Scientist: How does a small protein grip a helical surface where greasy side chains lie among acids and bases? The target is a low molecular weight phosphatase family protein from the Parcubacteria group.

Target sequence: MAKAILCVCMGNTCRSPMVEALVRQGLAERGIEAQVESCGLLDELLEGKFTTANEHSIEMMSHEGIDISGHEPRHVSVVGDIGSFDAIIAVTDSVKSTLIELGADGERIVVLNGANGGVPDPYEKGRDAYVQCIATIKGALPDVIAVL

Starting minibinder, our first template: NKLEAAEEALEIAEEFKELAEENRDIASKINNIAATKLLELAGREGLDSGFDRIYYAMLGRGFPQSSEEYIERFDDVIEELEEIIEEEAEAEQ

A model of the two together, with the target as the first chain:
Amino acid sequence: MAKAILCVCMGNTCRSPMVEALVRQGLAERGIEAQVESCGLLDELLEGKFTTANEHSIEMMSHEGIDISGHEPRHVSVVGDIGSFDAIIAVTDSVKSTLIELGADGERIVVLNGANGGVPDPYEKGRDAYVQCIATIKGALPDVIAVL
Amino acid sequence: NKLEAAEEALEIAEEFKELAEENRDIASKINNIAATKLLELAGREGLDSGFDRIYYAMLGRGFPQSSEEYIERFDDVIEELEEIIEEEAEAEQ
């Protein structure tokens, strides 16, 4: 049946919405049925402090032909049973460690670009940081998608 | 100046292509660095249509399956930059 994939960063505004969109696209290009979601670890998400994807993330995805302007950031606690996902894509080792503390099976977690320190956080670093971020994600995703 | 920026971008693309050909085992990383540099230059110098064309050539065409595909992207972006240079040269007339 369809694979269940969860993409996780801290705020679910900058990195994981882009990872979610690109993973969904990459699996579709391979003819693989998947349900791809994303979430964040920051408690501020439960307080309603983040309402959209970052404008630069929306821009980068528009260059991919993907509209993420409707993305609604959400906390990991509201995605249901984290153990039900076939794979979890964490943007950093720190995100992976936190997921394990929350009860996730570490064998199901892949750290995107892990050999090179993960995906840099572009938050409040300007548009060029999002250019670097998307290039990093696109360089690292082929190896991840190949094993999903 | 847009023409000068496009000419600089072309030189950068050619230099990085040679680097990728000499270092095929890290062609994807070289492609990533080159794409970042070209897009930063295009954004700073107001090459708006150039940004989209560079993005598509370097990043927006699915996921490469080999070092050869990463290297071939340099040929594509070089061709786009040569066209951009012609367009900007004509606009200055």
């Amino acid at each position: 049946m369809a694979k269940a994939i969860l993409c996780v960063c801290m705020g679910n505004t900058c990195r994981s919405p882009m990872v979610e969109a690109l993973v969904r696209q990459g699996l579709a290009e391979r003819g693989i049925e998947a349900q791809v979601e994303s979430c964040g670890l920051l408690d501020e998400l439960l307080e309603g402090k983040f309402t959209t994807a970052n404008e630069h993330s929306i821009e980068m995805m528009s260059h991919e032909g993907i509209d993420i302007s409707g993305h609604e950031p959400r906390h990991v606690s509201v995605v249901g049973d984290i153990g039900s996902f076939d794979a979890i894509i964490a943007v950093t080792d720190s995100v992976k460690s936190t997921l394990i503390e929350l009860g996730a099976d570490g064998e199901r977690i892949v750290v995107l670009n892990g050999a090179n320190g993960g995906v840099p956080d572009p938050y409040e670093k300007g548009r060029d940081a999002y250019v670097q971020c998307i290039a990093t994600i696109k360089g690292a995703l082929p190896d991840v998608i190949a094993v999903l | 100046n847009k023409l000068e920026a496009a000419e600089e971008a072309l030189e950068i693309a050619e230099e990085f292509k040679e680097l990728a050909e000499e270092n095929r085992d890290i062609a994807s990383k070289i492609n990533n660095i080159a794409a970042t540099k070209l897009l930063e230059l295009a954004g700073r110098e107001g090459l708006d249509s150039g940004f989209d064309r560079i993005y598509y050539a370097m990043l927006g065409r699915g996921f490469p399956q080999s070092s050869e595909e990463y290297i071939e992207r340099f040929d594509d972006v070089i061709e786009e930059l040569e066209e951009i240079i012609e367009e900007e040269a004509e606009a200055e007339q």

Colleague: It must bury the nonpolar parts while accommodating the charges. All structures and binding effects here are computed, not measured.

Scientist: If S28A, G43K and R53K were made in the binder, would you call it stronger or weaker?

Colleague: Much weaker, by prediction, with no reliable placement on the target. Only the binder's Gly43 made contact, grazing target Arg127. A lysine there might repel that arginine, though the substitutions aren't tested separately.

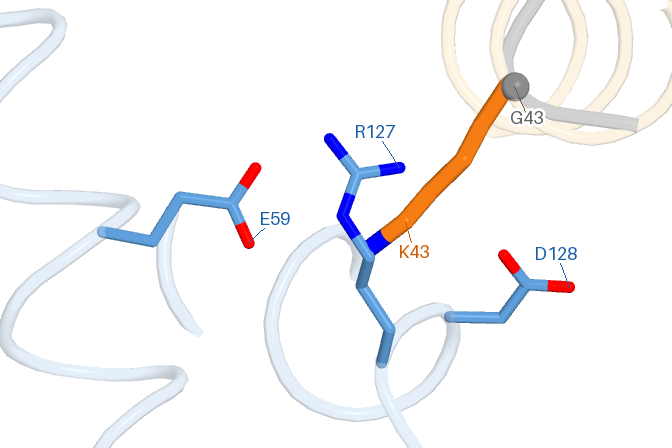
G43K overlaid on the template's pose near target Glu59, Arg127 and Asp128, with the old side chain gray, the new orange and target residues blue. In every panel, a dashed line is a polar contact in that particular model; the text counts only contacts that most of the models share.

Scientist: Would Y55L with G62P compromise the hold?

Colleague: Yes, severely; no convincing complex is predicted. The binder's Tyr55 rests against target His63, Glu64 and Ile134 and hydrogen-bonds to Glu64, a bond leucine cannot make. Proline may also strain the binder's loop.

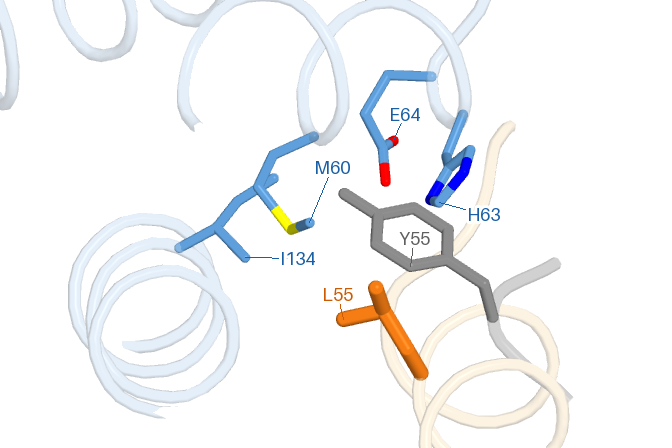
Y55L beside target Met60, His63, Glu64 and Ile134.

Scientist: Would you keep or drop a variant with E40K, F51K and Y55E?

Colleague: Drop it; predicted binding suffers badly and the docking becomes uncertain. The binder's Phe51 lay against target His63 and Arg127. Trading two aromatic rings for charges probably outweighs any relief from removing binder Glu40 near target Asp128.

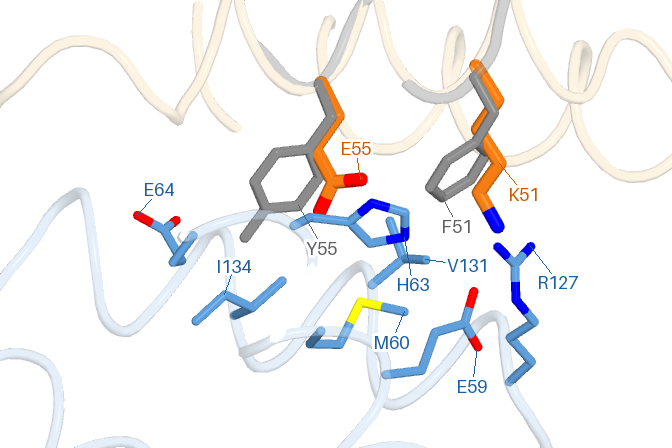
Y55E and F51K overlaid on the template's pose near target His63, Glu64 and Arg127.

Scientist: Suppose someone swapped in K29L, Y55I and Q65M. An upgrade?

Colleague: No, a large predicted downgrade, without a trustworthy pose. The binder's Lys29 and Gln65 only brushed the target, so I suspect the loss of Tyr55's ring and hydroxyl.

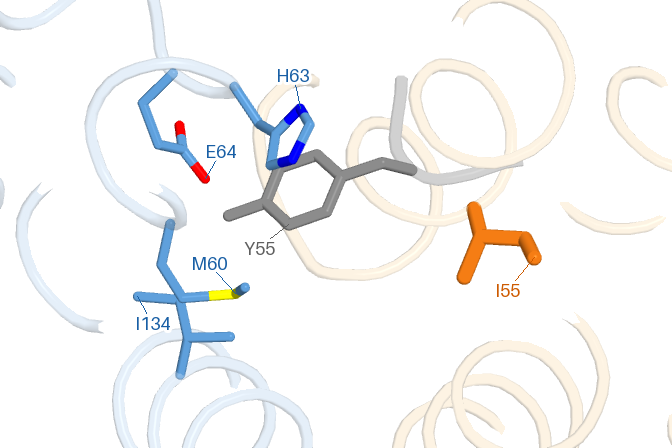
Y55I overlaid on the template's pose near target His63, Glu64 and Ile134.

Scientist: Stronger or weaker with D52E, L59I and Y70Q?

Colleague: Far weaker in the model, which finds no dependable fit. Binder Asp52 hydrogen-bonded to target His63, and Leu59 touched target Ala135. Isoleucine's branching may suit that helix poorly, or losing the peripheral Tyr70 may unsettle the binder's fold.

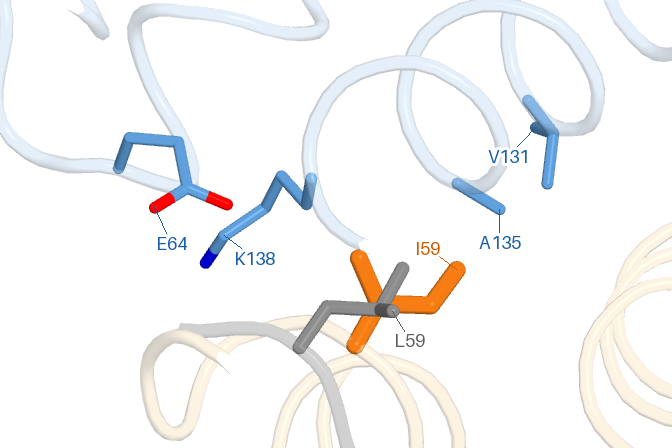
L59I beside target Val131, Ala135 and Lys138.

Scientist: Would L39I and P64F loosen the grip?

Colleague: Yes, greatly, and the predicted arrangement is unreliable. Binder Leu39 sits against target Val131, while Pro64 skims target Pro142. Either altered packing or a looser loop could be responsible.

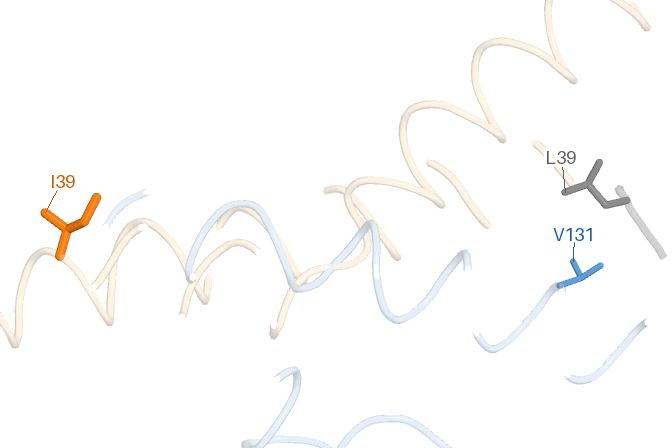
L39I overlaid on the template's pose near target Val131.

Scientist: Keep or drop D52A, Y55W and L59M?

Colleague: Drop them; computed binding falls sharply, with no clear docking. Alanine cannot hydrogen-bond to target His63 as the aspartate did, and tryptophan lacks the hydroxyl that suited target Glu64. Methionine also reshapes the side chain facing target Ala135.

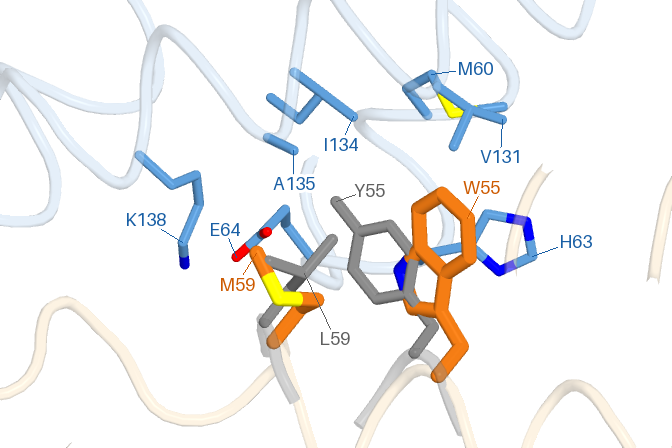
Y55W and L59M overlaid on the template's pose near target His63, Glu64 and Ala135.

Scientist: Would E40Q with G43S be an upgrade?

Colleague: Yes, a large predicted upgrade, and this becomes the template. The binder's Glu40 put a negative charge beside target Asp128. Neutral Gln40 instead hydrogen-bonds to that residue's backbone and touches target Val131. Binder Ser43 hydrogen-bonds to target Arg127, which glycine only grazed, and Phe51 gains target Met60. Either substitution, or both, could account for the gain.

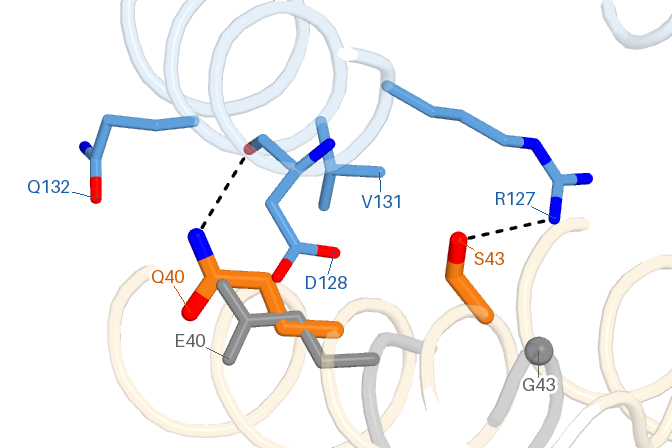
E40Q and G43S beside target Arg127, Asp128 and Val131.

Scientist: Adding N32H, D52E and Y56I, stronger or weaker?

Colleague: Stronger, by prediction, so all three enter the template. Binder His32 settles against target Lys138 and Gly139, where asparagine had only glancing contact; the ring plausibly covers more surface. Glu52 leans on target His63 without the former hydrogen bond, and Ile56 just reaches it. The gain comes despite binder Leu59 leaving target Ala135.

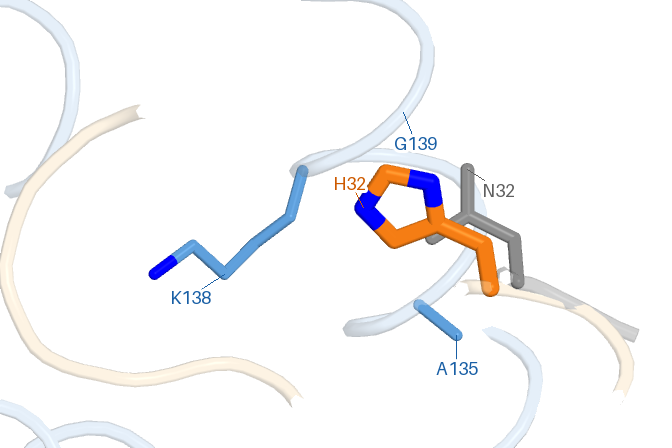
N32H beside target Ala135, Lys138 and Gly139.

Scientist: Would F51E, E52K and R61K compromise the hold?

Colleague: Yes, drastically; the prediction no longer settles on a pose. Binder Phe51 spanned target Met60, His63, Arg127 and Val131, a partly greasy patch where a charge is probably costly to bury. Position 52 also reverses charge beside target His63, while binder Arg61 had no lasting contact.

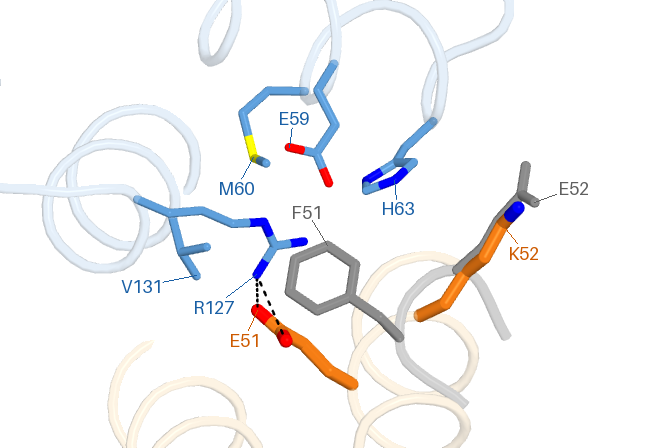
F51E and E52K beside target Met60, His63, Arg127 and Val131.

Scientist: Keep or drop Q40K with G62Y?

Colleague: Drop it; predicted binding suffers. Binder Lys40 stays against target Asp128 and hydrogen-bonds to target Gln132, but gives up the backbone bond and the Val131 contact. Tyr62 merely brushes target Glu29, and may crowd a loop that had glycine's flexibility.

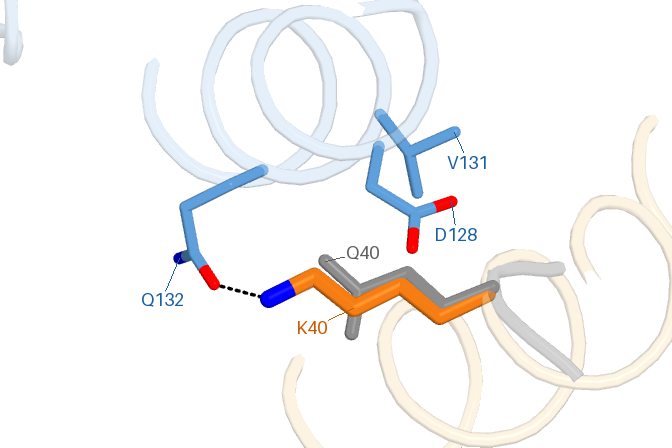
Q40K beside target Asp128, Val131 and Gln132.

Scientist: Suppose someone swapped in I33E and Q40K. An upgrade?

Colleague: No, a steep predicted downgrade. Binder Lys40 retains target Asp128 and Val131 but loses the hydrogen bond. Position 33 has no persistent target contact either way, so the interface hardly explains so large a drop; glutamate might disturb the binder's own packing.

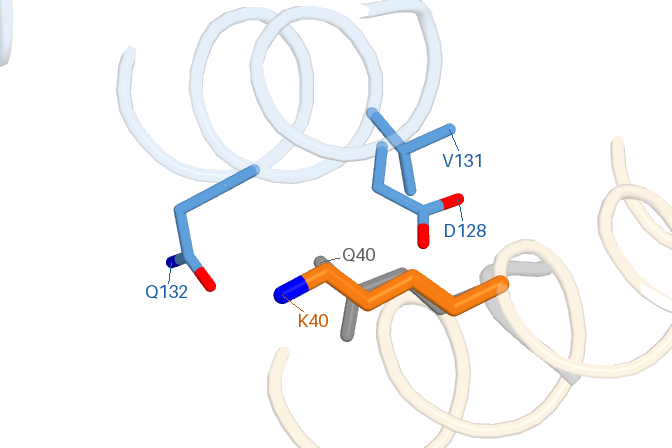
Q40K near target Asp128, Val131 and Gln132.

Scientist: Stronger or weaker with E52N, R61A and F63L?

Colleague: Much weaker, as modelled. Binder Phe63 reached target Lys138, Leu141, Pro142 and Ile145, whereas leucine loses the last two. That shrunken hydrophobic contact is my suspect. Binder Asn52 hydrogen-bonds to target His63, Ala61 grazes target Glu64, and His32 gains contacts, evidently without compensating.

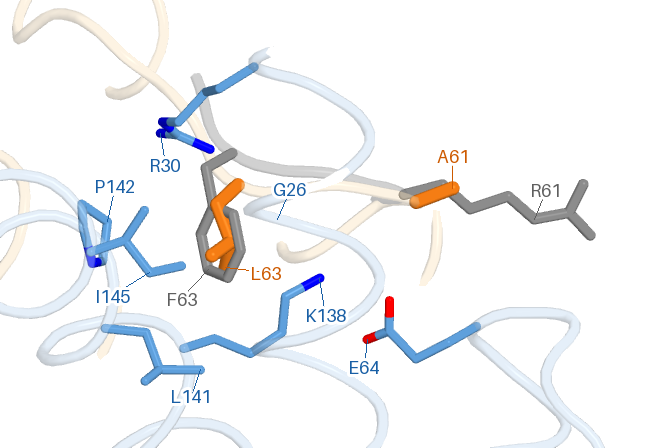
F63L and R61A near target Glu64, Lys138, Leu141, Pro142 and Ile145.

Scientist: Would T36V with Q40K compromise the hold?

Colleague: Unlikely; the predicted hold stays about the same, and the template stands. Binder Val36 keeps threonine's contact with target Gln132 and adds Val131, a sensible partner for the methyl that replaces a hydroxyl. That may offset Lys40 touching only target Asp128, without glutamine's hydrogen bond.

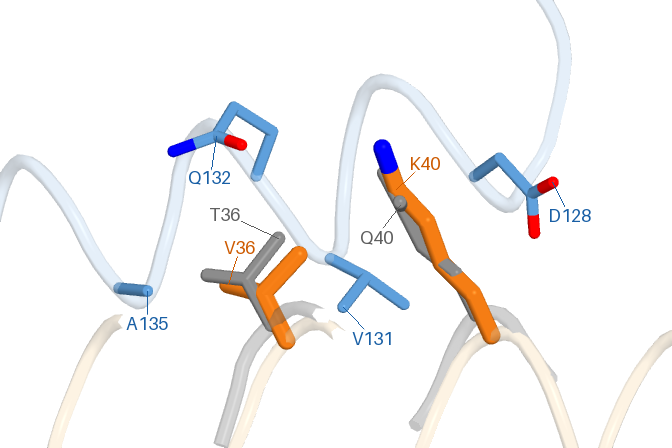
Q40K and T36V beside target Asp128, Val131 and Gln132.

Scientist: Keep or drop N31L, T36V and Q40K?

Colleague: Keep them; predicted binding improves. Binder Val36 and Lys40 make the same contacts as in the previous variant, so N31L is the difference. Neither asparagine nor leucine there steadily touches the target. Leucine may stabilize the helix, and neighboring His32 does gain target Ala135.

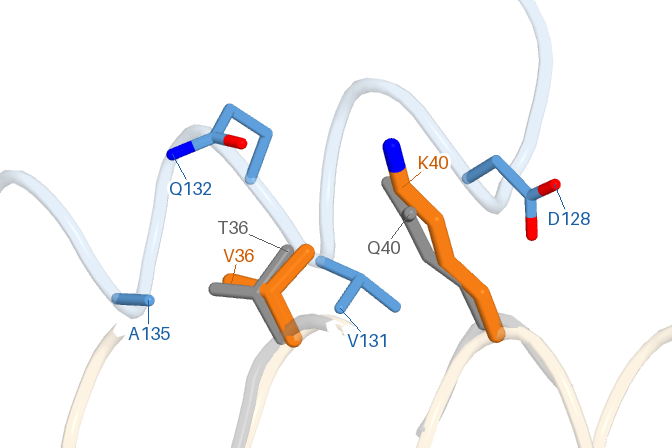
Q40K and T36V near target Asp128, Val131, Gln132 and Ala135.

Scientist: Which design comes out best overall?

Colleague: That last one, carrying N31L, N32H, T36V, E40K, G43S, D52E and Y56I. It is predicted to bind far better than the start, with a confidently modelled interface.

Final sequence: NKLEAAEEALEIAEEFKELAEENRDIASKILHIAAVKLLKLASREGLDSGFERIYIAMLGRGFPQSSEEYIERFDDVIEELEEIIEEEAEAEQ

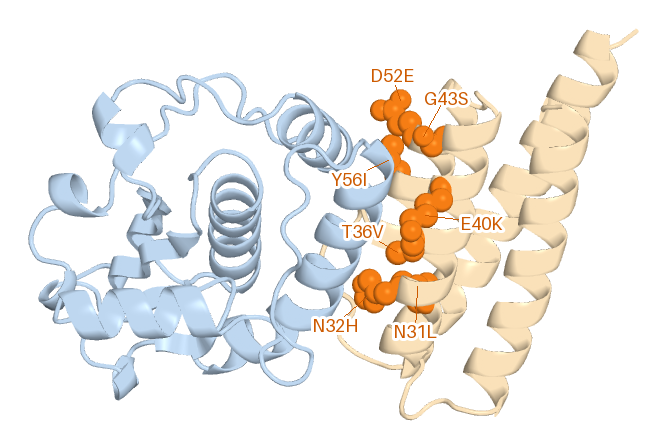
The final complex, with the target pale blue, the binder pale orange and side chains that differ from the start as orange spheres.

Scientist: So what does this target want from a binder?

Colleague: The predictions favor three aromatic anchors: Phe51 over target Met60 and Val131, Tyr55 bonding to target Glu64, and Phe63 on the hydrophobic patch around target Pro142 and Ile145. Every variant replacing one fares far worse, though always alongside other substitutions.

On the binder's second helix, they favor His32 against target Gly139, nonpolar Val36 and Leu39 against target Val131, and a small polar Ser43 for target Arg127. Target Asp128 takes a salt bridge from binder Arg44, with glutamine or, in the right company, lysine at binder position 40. Leucine is preferred at binder position 31, outside the contact surface.

They argue against an acid facing target Asp128, against charged or smaller anchors, and, more tentatively, against reshaping the binder's Leu59 or the loop around Phe63.